# A minibinder for a Legionella iron-trafficking protein, mutation by mutation

Our target was the probable Fe(2+)-trafficking protein of Legionella pneumophila: MSRTVFCCKLKQEAEGLEKQPFPGELGKKVFNEVSKQAWNMWLSHQTMLINEYRLNLIEARAREFLKEEMQKYFFGEGSEKPSGYKEIK

Our starting design was a 93-residue minibinder: MSKEEKRRYYRYAFINMLSYYLQNPDSEEGQYYLQQFLDHLNDSLRKIVLKARDKGLKLIKENPGEDKEKIAKRLFKKFFKENPKFADKIVNQ

Predicted complex (target, then binder):
Amino acid sequence: MSRTVFCCKLKQEAEGLEKQPFPGELGKKVFNEVSKQAWNMWLSHQTMLINEYRLNLIEARAREFLKEEMQKYFFGEGSEKPSGYKEIK
Amino acid sequence: MSKEEKRRYYRYAFINMLSYYLQNPDSEEGQYYLQQFLDHLNDSLRKIVLKARDKGLKLIKENPGEDKEKIAKRLFKKFFKENPKFADKIVNQ
């Protein structure tokens, strides 16, 4: 049985990540407070940000921007729905 | 988002994340970005990307004096020639 966390994004108990996704304080916080489902939502959002802003991951500035957006997405005032991304059906 | 927009998204993400990994293969951050991209893929597509990763690492090892960005560009030119429907397959998985 996989581990369970109280997911700060979903506001409920949900399946957690199997391990800390990246090192450092933010990675620890995500491991403890973000579910696998919410993490996958962030991964989709991150892909949109990379494309919309034409981010080049070689540049440290781009990676810093993504880290800041992750903090907002899970833990800040920016836990709103992605406004720049629309599903077309 | 249209299928064409999704194709551009995944192509750009693939190039970005794999290129960064290849230039920083021992860093935890490089491994993190590549793993994120892999996590979006089914088993078939994941195997294709892992083969590209292995080819890229081999090219870097075989050409220690060559600029890694130049090696990565050469790798991707060949990859998309051999896998012209790669982005479509991700969108449609």

The site had a helical part, including target residues W39, L43, Q46, T47, I50, N51, R63 and L66, and a loop part, made of P21 to P23 and R54 to I58. The binder faced it with its first two helices. Every structure and outcome here was computed, not measured. Each candidate was made from the best design so far, the incumbent, and compared with it.

## K6D

Predicted binding after K6D was reduced. K6, in binder helix 1, had no lasting contact with the target, yet with aspartate there the complex could not be modelled reliably. The mutation reversed a charge, but the contacts did not explain the loss.

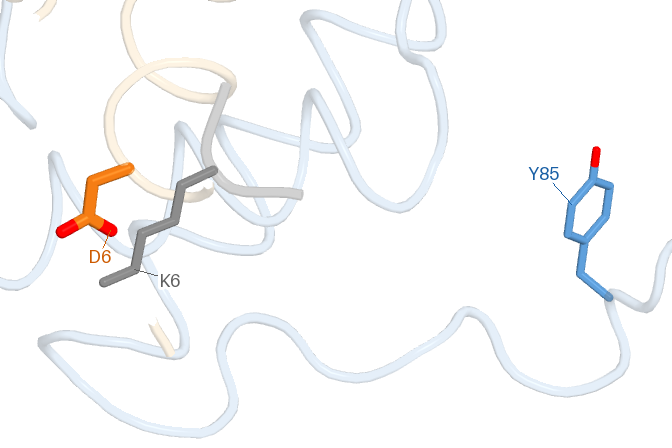
K6D near target Y85, with the old side chain in gray, the new one in orange and target residues in blue. In every panel, a dashed line is a polar contact in that particular model; some don't hold up in repeat predictions, and the text doesn't count them.

## Y20W

Y20W was expected to come out behind the incumbent if tested. The binder's Y20, in helix 1, lay against target L57, I58 and R63 and made a hydrogen bond to R63. Tryptophan left the binder's placement uncertain, perhaps because its double ring was too large for that spot.

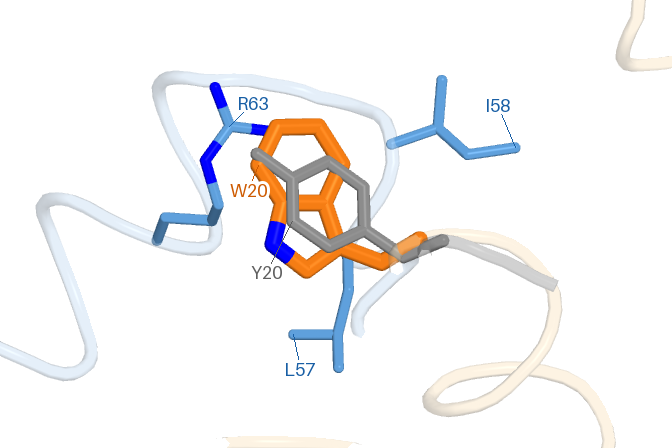
Y20W beside target L57, I58 and R63.

## E29K

It seemed that E29K left predicted affinity lower. E29, in binder helix 2, rested against target R63 and formed a salt bridge with it. With lysine, no dependable arrangement emerged. One positive charge facing another was a plausible cause.

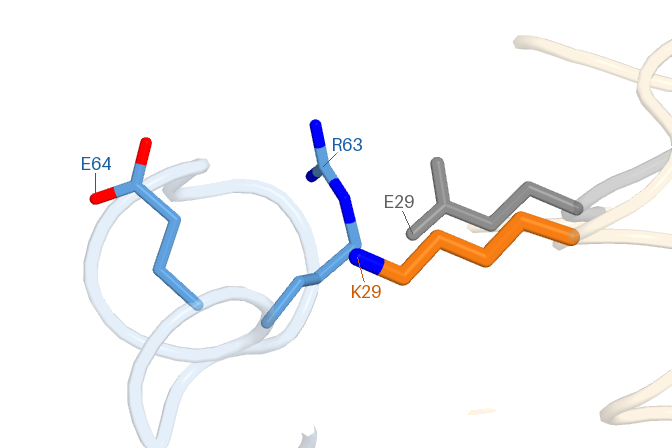
E29K laid onto the earlier design's pose, with target R63 and E64.

## N16G

What N16G did, basically, was reduce modelled binding. From helix 1, the binder's N16 hydrogen-bonded to the backbone of target L55 and L57 and leaned on L57. The glycine candidate could not be placed with confidence. Glycine has no side chain to make those bonds and tends to loosen a helix, so either effect may have mattered.

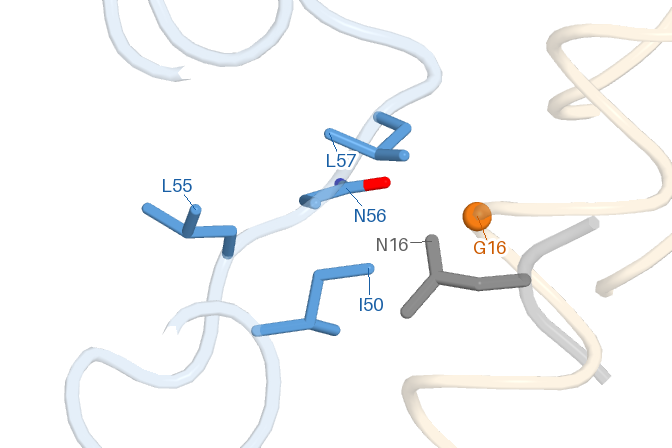
N16G with target I50, L55, N56 and L57.

## Y12D

Computed binding after Y12D was reduced as well. The binder's Y12, in helix 1, spread across target I50, N51, R54 and L55 and hydrogen-bonded to the backbone of R54 and L55. Aspartate gave no trustworthy model of the complex, presumably because a short, charged group could not cover the same surface. The starting design remained the incumbent.

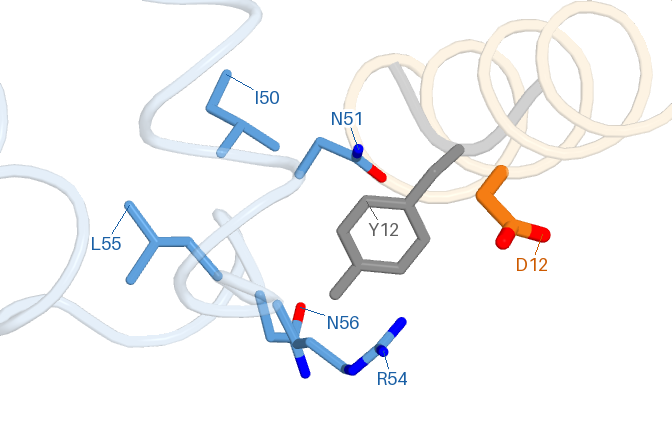
Y12D among target I50, N51, R54, L55 and N56.

## Y20F

Y20F was predicted to come out far ahead of the incumbent. Phenylalanine kept tyrosine's contacts with target L57, I58 and R63 and gave up the hydrogen bond to R63.

Why would losing a hydrogen bond help? A hydroxyl has to shed water to enter an interface, and beside leucine and isoleucine that cost may have exceeded what the bond returned. Together with the tryptophan result, this suggested a place for a single nonpolar ring. Y20F was carried forward.

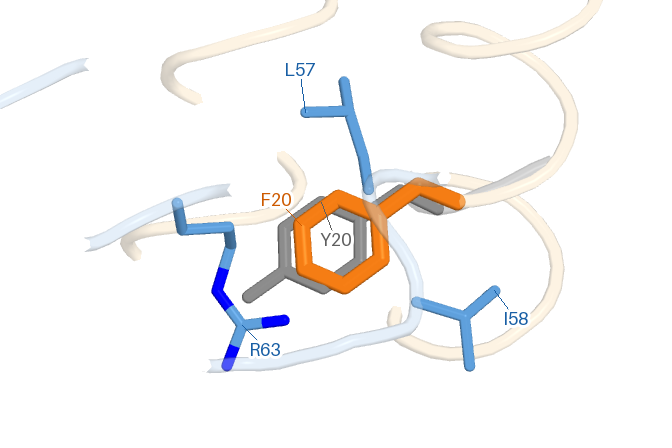
Y20F beside target L57, I58 and R63.

## Y33Q

Y33Q appeared to leave computed affinity far lower. The binder's Y33 reached from helix 2 to target L57, R63 and L66, partly sharing the patch used by F20. With glutamine, the binding geometry became uncertain. A flexible amide was probably a poor substitute for a broad ring against those leucines.

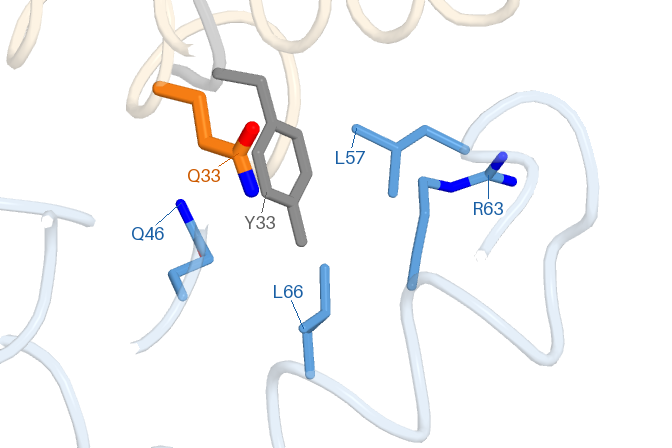
Y33Q with target Q46, L57, R63 and L66.

## Q36F

The basic effect of Q36F was a large drop in predicted binding. Q36, in binder helix 2, touched target L43 and hydrogen-bonded to Q46. Phenylalanine lost that bond but lay against L43, Q46 and T47. So touching more of the target was no guarantee of a better design. The ring may have been too bulky or too nonpolar for this partly polar surface.

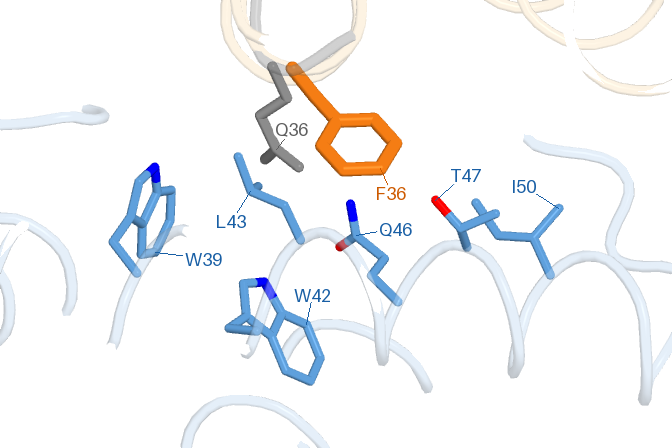
Q36F with target W39, W42, L43, Q46, T47 and I50.

## D39N

Modelled binding after D39N was weaker. At this position in binder helix 2, neither aspartate nor asparagine stayed in contact with the target. A negative charge was gone, but the contacts offered no explanation.

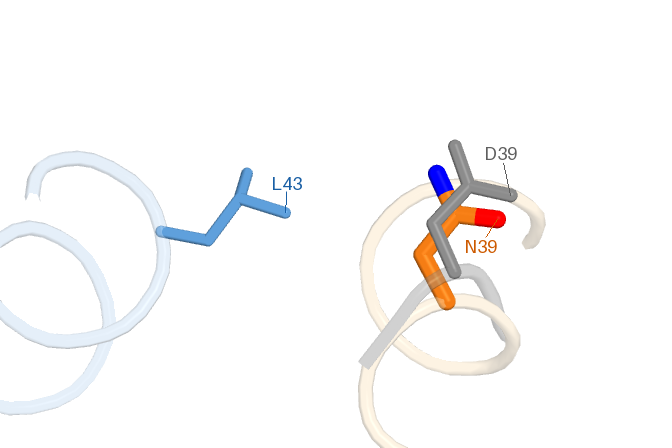
D39N on the binder, near target L43.

## Q36N

Put to a test, Q36N was expected to finish far ahead of the incumbent. Asparagine, one carbon shorter than glutamine, kept the contact with target L43 and lost the hydrogen bond to Q46. Meanwhile the binder's H40, a helical turn away, regained a contact with L43 that it had made in the starting design.

Phenylalanine had also lost the bond to Q46, with the opposite outcome, so that loss alone could not account for both. A small polar residue may have let helix 2 settle more comfortably. Q36N joined Y20F in the incumbent.

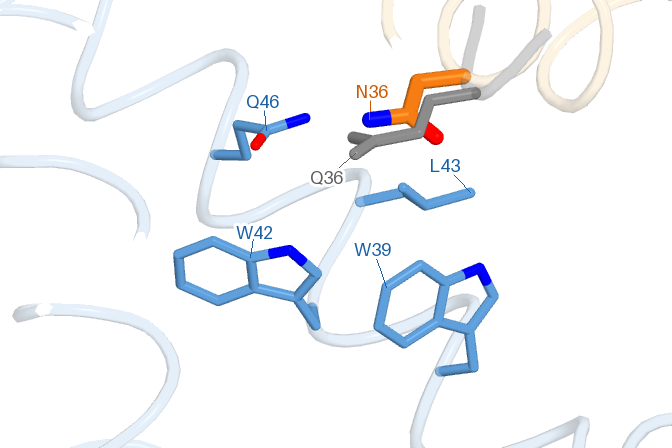
Q36N with target W39, W42, L43 and Q46.

## N16Q

N16Q seemed to leave predicted affinity about where it was. Glutamine still touched target L57 and bonded to its backbone, but lost asparagine's bond to L55. Elsewhere on the binder, Y12 gained a hydrogen bond to the backbone of target R54, while M17 lost contact with L57. These shifts may have roughly cancelled, and the incumbent kept N16.

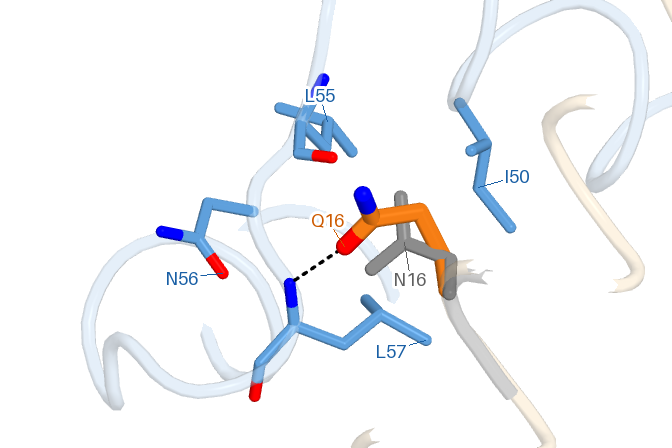
N16Q with target I50, L55, N56 and L57.

## M17V

What M17V did was sharply reduce computed binding. The binder's M17, in helix 1, rested on target L57, which valine only grazed. Valine is shorter, branches close to the backbone and is less at home in a helix. Lost reach was a likely reason, possibly along with a less stable helix.

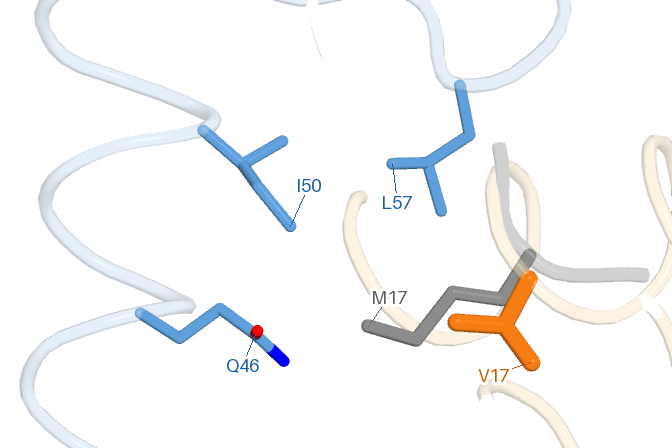
M17V with target Q46, I50 and L57.

## Y12L

Predicted binding after Y12L was reduced. In the incumbent, Y12 covered target I50, N51 and R54 and hydrogen-bonded to the backbone of L55. Leucine kept only the contact with N51. Since charged aspartate and nonpolar leucine had both fallen short, the position appeared to benefit from tyrosine's long ring, its hydroxyl, or both.

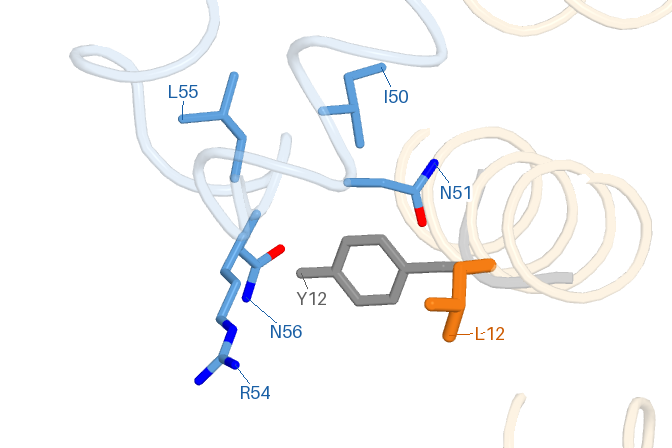
Y12L among target I50, N51, R54, L55 and N56.

## F20W

F20W was predicted to land far behind the incumbent. Where phenylalanine had met target L57, I58 and R63, tryptophan met R63 and K67, and the binder sat differently on the target. Tryptophan had now lost to both tyrosine and phenylalanine, supporting the idea that it did not fit beside L57 and I58.

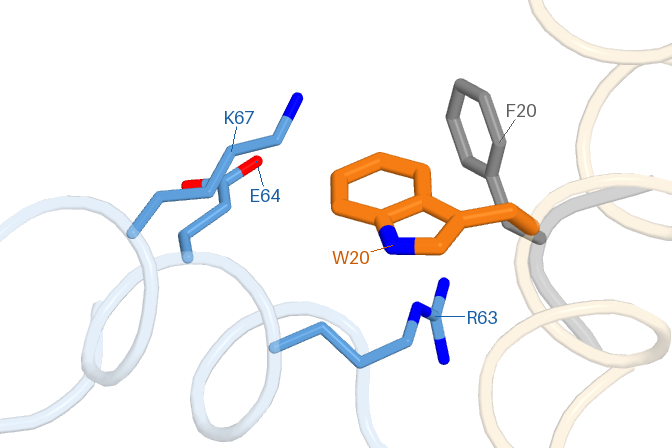
F20W with the old binder laid onto the new pose, beside target R63, E64 and K67.

## H40Q

It appeared that H40Q left modelled affinity higher. At this position in binder helix 2, histidine and glutamine both lay against target L43, so the contacts did not reveal why. Perhaps the flexible glutamine adapted to the leucine more easily than a rigid ring did. H40Q was carried forward with Y20F and Q36N.

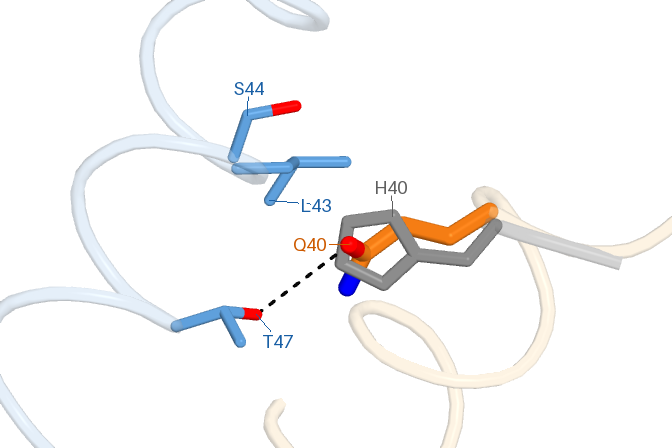
H40Q with target L43, S44 and T47.

## E29N

E29N essentially left predicted binding as it was. The binder's new asparagine still touched target R63, although the salt bridge was gone. This put the earlier lysine result in perspective: a neutral residue was tolerated, so repulsion may have mattered more there than the missing bridge. The incumbent kept E29.

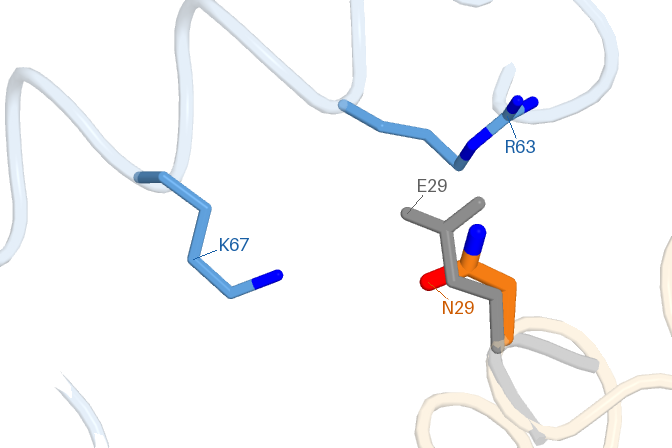
E29N with target R63 and K67.

## Q40F

Computed binding after Q40F went down. The binder's glutamine had rested on target L43, whereas phenylalanine lost that contact and only brushed S44. Both rings seen at position 40 thus ranked below glutamine, consistent with a preference for a flexible side chain.

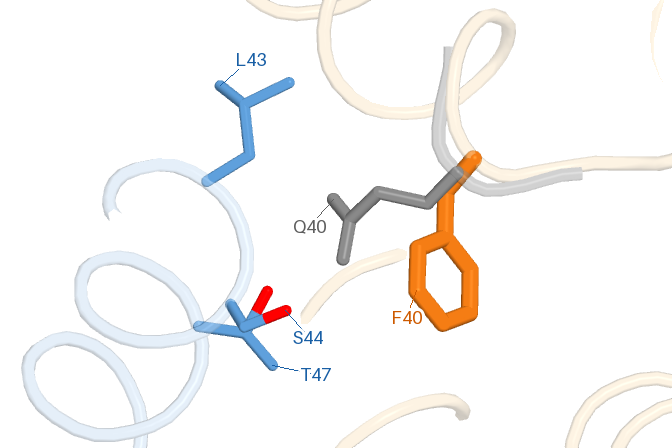
Q40F with target L43, S44 and T47.

## Y33H

Y33H was expected to fall far behind the incumbent if tested. The binder's tyrosine spanned target L57, R63 and L66, but histidine reached only L57. As with glutamine, a smaller and more polar side chain apparently could not cover this patch.

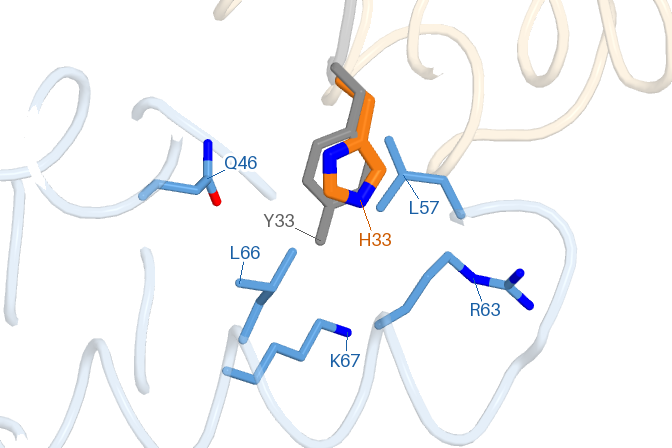
Y33H with target Q46, L57, R63, L66 and K67.

## Y20F, Q36N and H40Q together

The best design of the series carried Y20F, Q36N and H40Q, and its predicted binding was far better than that of the start, with a confidently modelled interface.

Its sequence was: MSKEEKRRYYRYAFINMLSFYLQNPDSEEGQYYLQNFLDQLNDSLRKIVLKARDKGLKLIKENPGEDKEKIAKRLFKKFFKENPKFADKIVNQ

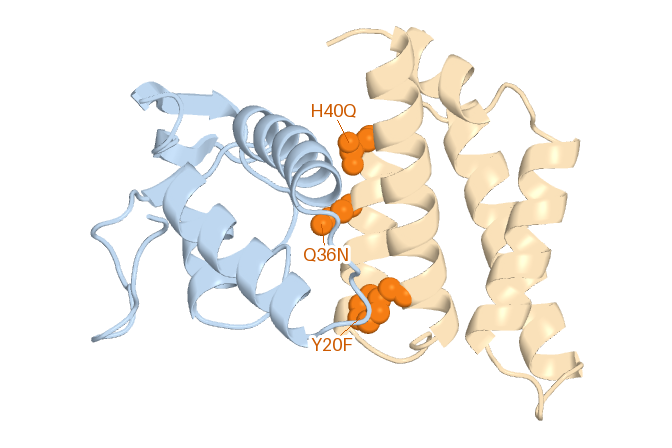
The whole final complex, with the target in pale blue, the binder in pale orange and the side chains changed by Y20F, Q36N and H40Q as orange spheres.

So what did this target want from a binder? The predictions favored well-fitted, largely nonpolar cover around target L57, I58, R63 and L66. On the binder, that meant phenylalanine at 20, tyrosine at 33 and the reach of methionine at 17. They also favored hydrogen bonds to the backbone of the target loop around L55 and L57, from tyrosine at binder position 12 and either asparagine or glutamine at 16.

Against target L43, the predictions preferred amides on the binder, a short asparagine at 36 and a flexible glutamine at 40. Opposite target R63, binder position 29 did about equally well with glutamate or neutral asparagine.

They disfavored tryptophan at binder position 20, phenylalanine at 36 or 40, lysine at 29, glycine at 16, and the smaller replacements tried at 12, 17 and 33. They also favored keeping the binder's K6 and D39, although neither had a steady partner on the target. Fit seemed to matter more than any single polar bond, since both of the largest predicted gains came with the loss of a hydrogen bond.